Mutating a minibinder against a Flavobacterium intein

The binder covered a surface of the intein made up of a hydrophobic patch on its strands, an adjoining loop, a pair of prolines and its C-terminal tail. The target sequence may represent only one domain of the protein.

Target: MDSTIKRNAKHTMKQLLYLFTILFFNQLYSQTVVVQTIYKSIPPQEFSLEKNDFIFDTKEGTLLKKNTQDNIENKYYIEFKKEFYDENNNFYFVEYKTDFKKHNQNSGKKSDIGIFSIMYDKKDGTVLTVVLNFLEADSPALYLTEKGEESPKVKSLFE

Starting binder, 74 residues: MKDKIPGMAFPKEKDGKKYLAVYLKDSSGTKSSRVYLDEDGKVISSDSPALKKFFKENPEAYKHSGFALFFLPA

All structures and binding changes here were computed, and none was observed experimentally. A script chose the mutations, making each set on the current lead, the best design up to that point.

Trial 1 made G29A/A61L, at loop positions with no steady target contact. Introduced into this binder, the pair was a predicted setback. No reliable binding pose emerged, and the contacts did not explain why.

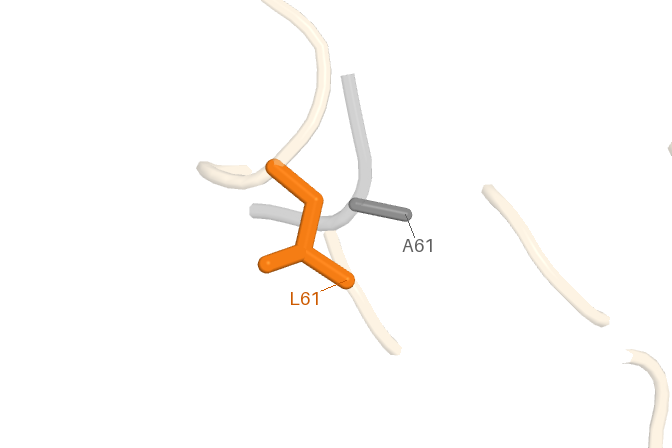
A61L overlaid on the lead's pose, with no target residue near enough to draw; close-ups show old side chains in gray, new ones in orange and target residues in blue. Here and below, any dashes link polar atoms that lie close in one sampled model; the description keeps to bonds found in a majority of the models.

Trial 2 made K12R/K14R in the first strand. Binder Lys12 had hydrogen-bonded to target Asn133 and the backbone of Phe134 and Ala137, while lying against Leu135 and Ser139. Binder Lys14 had only grazed target Glu136 and Asp138. The computed verdict was a large loss, with no dependable pose. Both charges were preserved, so arginine's broader tip may have fitted the loop poorly.

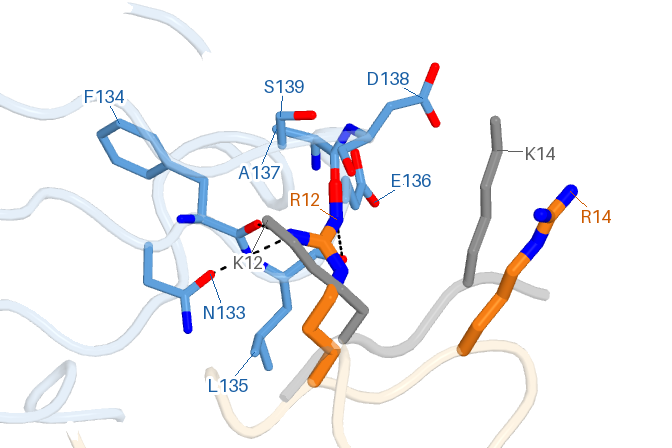
K12R/K14R beside the target loop from Asn133 to Ser139.

Trial 3 made K12Q/Y36F, changing the same lysine and a third-strand tyrosine that hydrogen-bonded to the backbone of target Asp138. Predicted binding was far weaker than the current lead's, and the binder could not be placed with confidence. Glutamine, shorter and uncharged, may not have replaced lysine's bonds, though the tyrosine's hydroxyl was lost too.

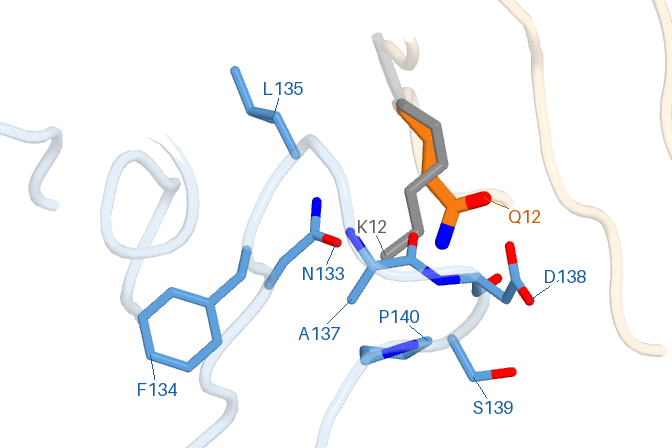
K12Q overlaid on the lead's pose, near target Asn133, Phe134 and Ala137.

Trial 4 made K12Q/A68F, pairing that lysine mutation with one at a fifth-strand alanine that had no steady target contact. This was a major predicted setback, again without a trustworthy pose. The recurrence with a different partner cast suspicion on K12Q.

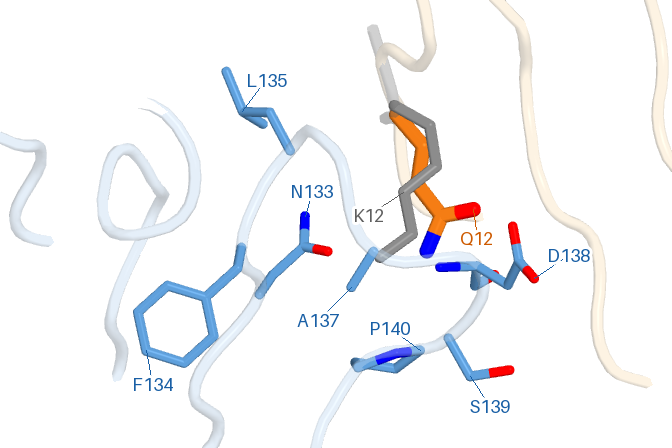
K12Q overlaid on the lead's pose, near target Asn133, Leu135 and Ser139.

Trial 5 made P6G/Y36D. Binder Pro6, in the first strand, had brushed target Leu157, and binder Tyr36 had bonded to target Asp138. The computed verdict was a large gain, and the variant became the current lead. Gly6 still only brushed the target, and Asp36 made no steady contact. The pose shifted: binder Arg34 took up the bond to the target Asp138 backbone and binder Pro11 met target Ile115, while binder Met8 left target Leu142. The benefit may have come from this resettling, but neither mutation could be credited alone.

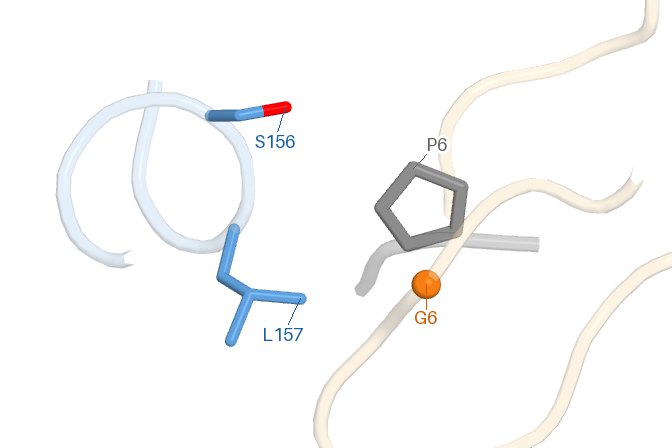
P6G beside target Ser156 and Leu157.

Trial 6 made L24V/F71L. Binder Leu24, in the second strand, had no steady target contact, and binder Phe71, in the fifth, had rested on target Asn88. Modelled binding was stronger than the current lead's, and both mutations were kept. Neither new residue held a contact, so the effect was probably indirect. In a shifted pose, binder Met8, Lys14 and Tyr23 met target Leu142, Glu136 and Pro44 respectively, and the recently gained contacts of binder Pro11 and Arg34 disappeared.

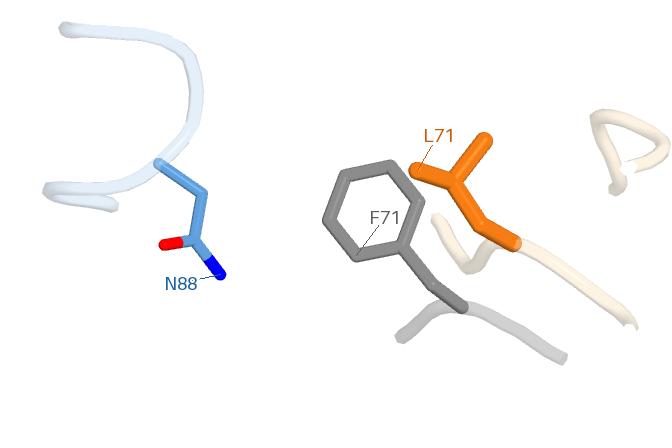
F71L beside target Asn88.

Trial 7 made K2Y/F10E. Binder Lys2, in a loop, had no steady contact, whereas binder Phe10, in the first strand, had nestled against target Val131, Asn133, Pro140 and Leu142. The pair was a severe predicted setback and gave no reliable pose. Putting a carboxylate on this largely hydrophobic patch was the likelier cause.

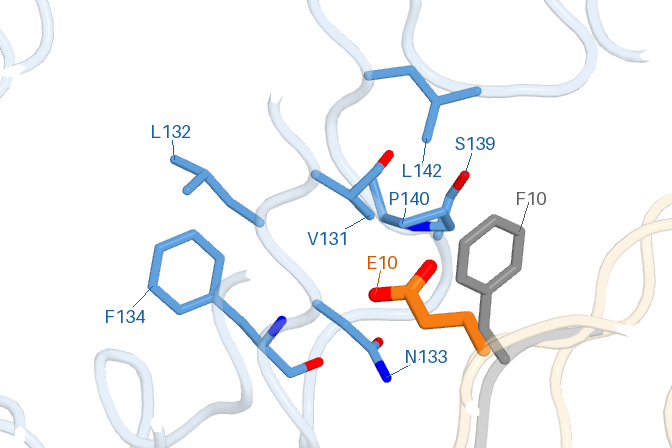
F10E overlaid on the lead's pose, near target Val131, Asn133, Pro140 and Leu142.

Trial 8 made F10H/Y19E, changing that phenylalanine and a second-strand tyrosine that skimmed target Ala137 and Asp138. The computed verdict was a large loss, with the pose uncertain. Histidine may have been too small and polar for the patch, or the glutamate may have been repelled by target Asp138.

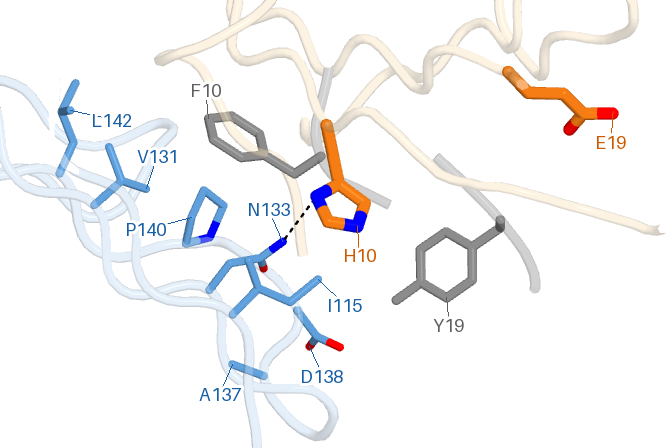
F10H/Y19E with target Val131, Ala137, Asp138, Pro140 and Leu142.

Trial 9 made P11L/K25N. Binder Pro11 had made a backbone hydrogen bond to target Asn133, and binder Lys25, in the second strand, had bonded to the backbone of target Phe158 and Glu159. Predicted binding was weaker than the current lead's. Leu11 kept its bond, while Asn25 bonded to the backbone of target Leu157 instead, and binder His64 lost its bond to target Lys81. Lysine's reach and charge may have suited the acidic chain end better.

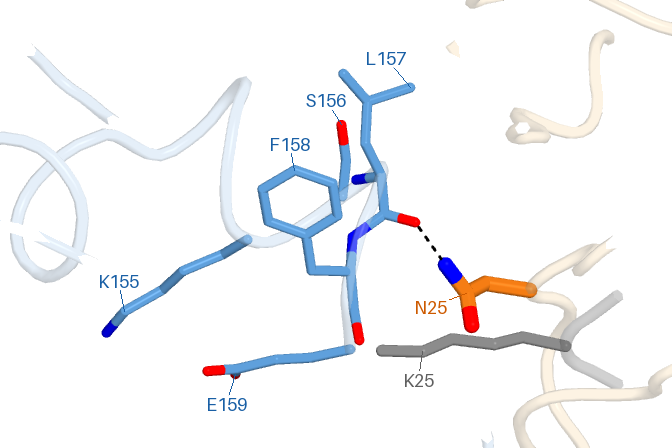
K25N beside the target tail from Lys155 to Glu159.

Trial 10 made Y23S/F67A. Binder Tyr23, in the second strand, had covered target Pro43, Pro44 and Pro140 and hydrogen-bonded to Asp138 and Ser139. Binder Phe67, in a loop, had lain on target Phe93, Ser117 and Val131. The pair was a major predicted setback. Both small replacements hardly reached the target, probably leaving these nonpolar surfaces poorly covered.

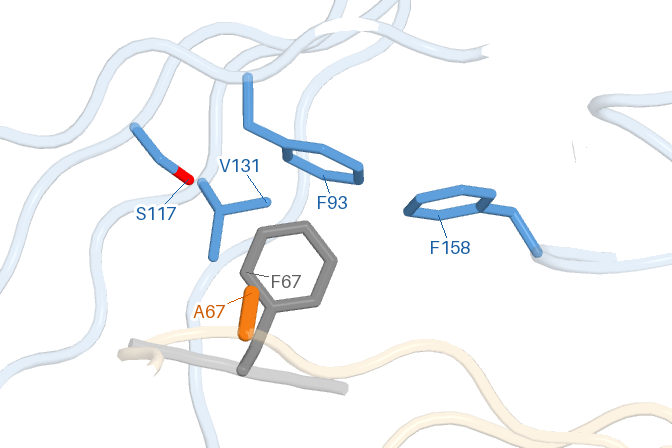
F67A beside target Phe93, Ser117, Val131 and Phe158.

Trial 11 made T30V/S65N. Binder Thr30, in the third strand, had touched target Pro44, and binder Ser65, in a loop, had touched target Phe84. The computed verdict was neutral, and the current lead stayed. Both contacts survived, and Asn65 added a hydrogen bond to target Lys82. Such a bond may gain little when it merely replaces one to water.

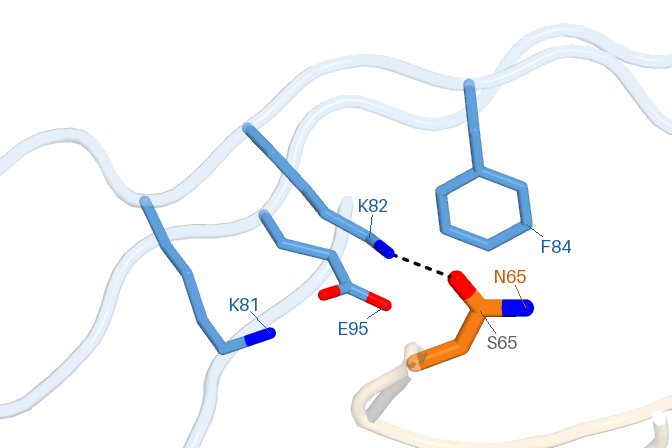
S65N beside target Lys81, Lys82, Phe84 and Glu95.

Trial 12 made E13D/H64W. Binder Glu13, in the first strand, had paired backbone to backbone with target Leu135, and the loop backbone at binder His64 had bonded to target Lys81 and Lys82. Modelled binding fell far below the current lead's, with no credible pose. Aspartate's poor fit to strands or tryptophan's bulk could have disturbed these main-chain bonds.

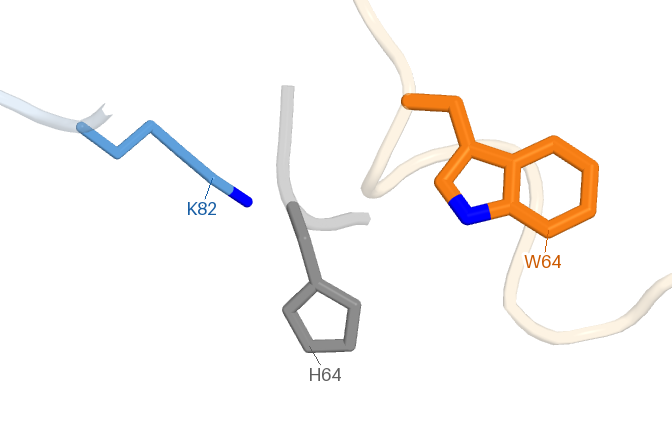
H64W overlaid on the lead's pose, beside target Lys82.

Trial 13 made M8I/E13F in the first strand. Binder Met8 had lain against target Leu142 and Phe158, and binder Glu13 had paired with target Leu135. The result was a severe predicted setback. Phe13 kept the pairing and added side-chain contact, but Ile8 traded target Leu142 for Leu157. The pose shifted, drawing binder Tyr23 and Thr30 off target Pro44, and a new salt bridge from binder Arg34 to target Asp138 did not compensate. Branched isoleucine may have lacked methionine's reach.

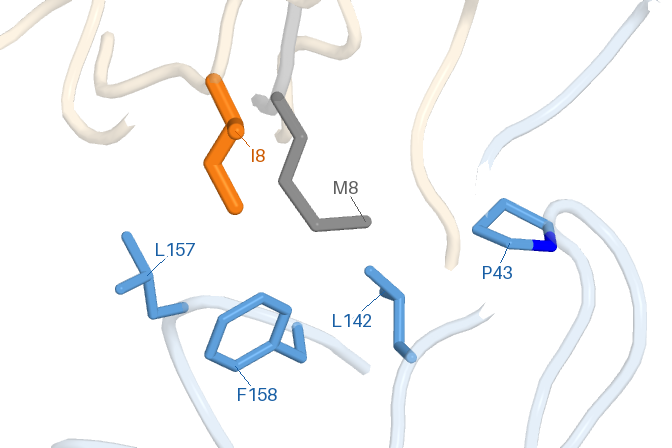
M8I beside target Pro43, Leu142, Leu157 and Phe158.

Trial 14 made Y23F/F67M. Binder Tyr23 had covered the target prolines and bonded to Asp138 and Ser139, while binder Phe67 had touched target Phe93, Ser117 and Val131. The computed verdict was a gain, and the variant became the current lead. Phe23 lost the hydrogen bonds but stayed on the prolines, suggesting that the ring mattered more than the hydroxyl. Met67, perhaps through its flexibility, exchanged target Ser117 for the more hydrophobic Phe158. Binder Lys25 also gained a bond to the backbone of target Lys155.

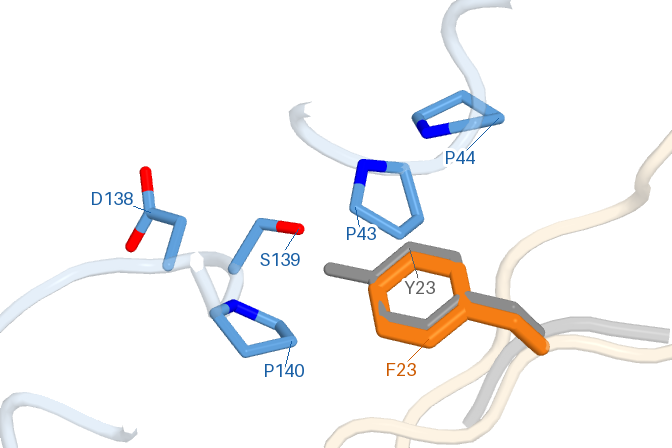
Y23F beside target Pro43, Pro44, Asp138, Ser139 and Pro140.

Trial 15 made K12R/F23H. Binder Lys12 had bonded into the target loop beginning at Asn133, and binder Phe23 had lain on the prolines and target Ser139. Predicted binding was far weaker than the current lead's. Arg12 still bonded to the loop but no longer packed against it, and His23 retained only target Pro43. Binder Phe10 and Pro11 lost contact with target Asn133. Arginine may have displaced the strand, and histidine probably covered the prolines poorly.

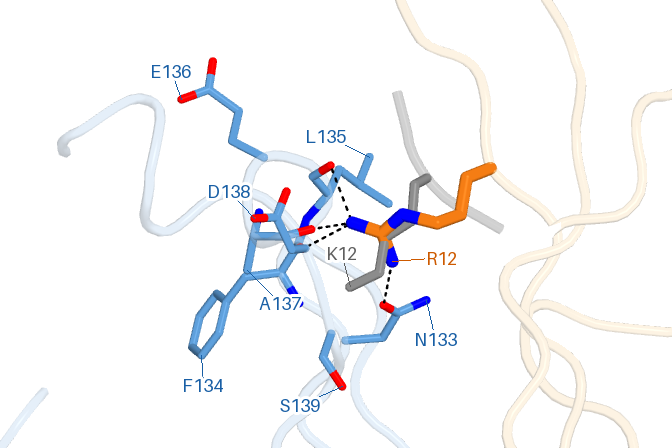
K12R beside the target loop from Asn133 to Ser139.

Trial 16 made F10I/Y19E. Binder Phe10 had occupied the patch around target Val131 and Leu142, and binder Tyr19 had skimmed target Ala137 and Asp138. This was a major predicted setback, with no reliable pose. Hydrophobicity without a flat ring may not have sufficed, although Y19E was again a possible cause.

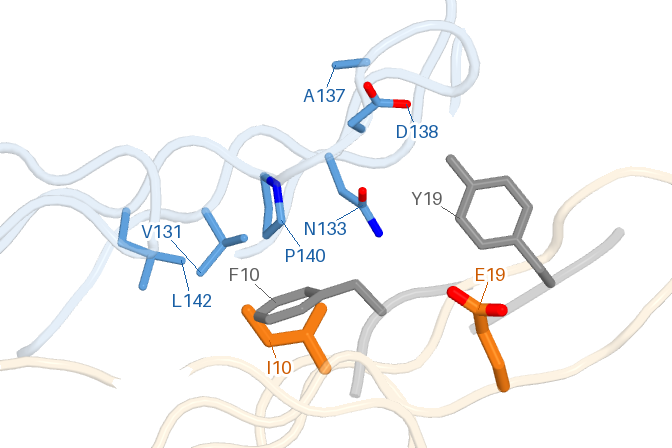
F10I/Y19E with target Val131, Ala137, Asp138, Pro140 and Leu142.

Trial 17 made G66A/L69Y. The loop backbone at binder Gly66 had bonded to target Glu95 and Asn133, and binder Leu69, in the fifth strand, had rested on target Phe91 and Phe158. The computed verdict was a loss. Ala66 touched target Ile115 but lost the Asn133 bond, while Tyr69 moved onto target Phe93 and Leu157. Added bulk at either position may have spoiled a close fit.

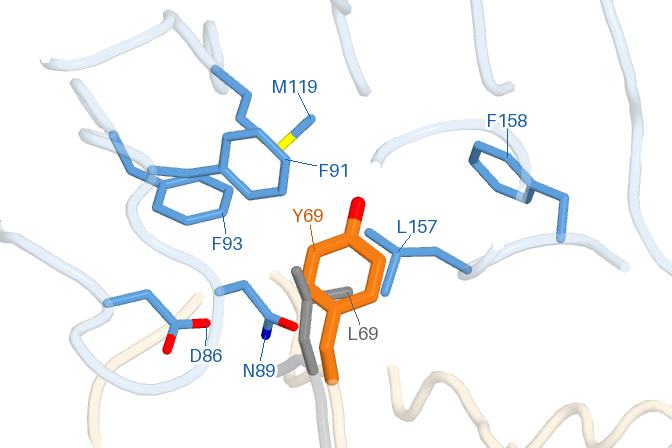
L69Y beside target Phe91, Phe93, Leu157 and Phe158.

The best design overall came from trial 14 and carried P6G/Y23F/L24V/Y36D/F67M/F71L. It was predicted to bind far better than the starting binder, with a confidently modelled interface.

Final binder: MKDKIGGMAFPKEKDGKKYLAVFVKDSSGTKSSRVDLDEDGKVISSDSPALKKFFKENPEAYKHSGMALFLLPA

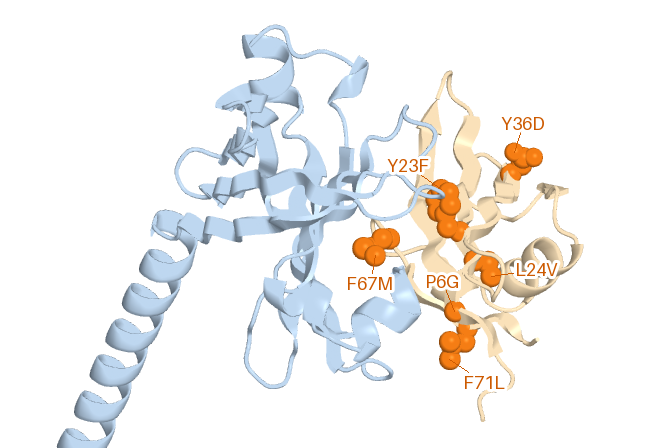
The final complex, with the target in pale blue, the binder in pale orange and side chains that differ from the start as orange spheres.

Since mutations always came in pairs, the preferences at single positions remained inferences. The predictions favored a first strand with Met8 reaching target Leu142 and Phe158, Phe10 on the patch around target Val131 and Pro140, and Lys12 bonding into the target loop, supported by backbone bonds from binder positions 11 and 13. They also favored a nonpolar ring at binder position 23 over the target prolines, Lys25 at the target's tail, and compact Gly66 beside hydrophobic Met67 and Leu69 on the target's aromatic patch. Binder positions 30 and 65 tolerated modest changes, and the large side chains at 36 and 71 appeared dispensable. The predictions argued against replacing binder Phe10 or Lys12, even conservatively, against small or polar substitutes at 23, against shrinking 67 to alanine, and against added bulk at 64, 66 and 69.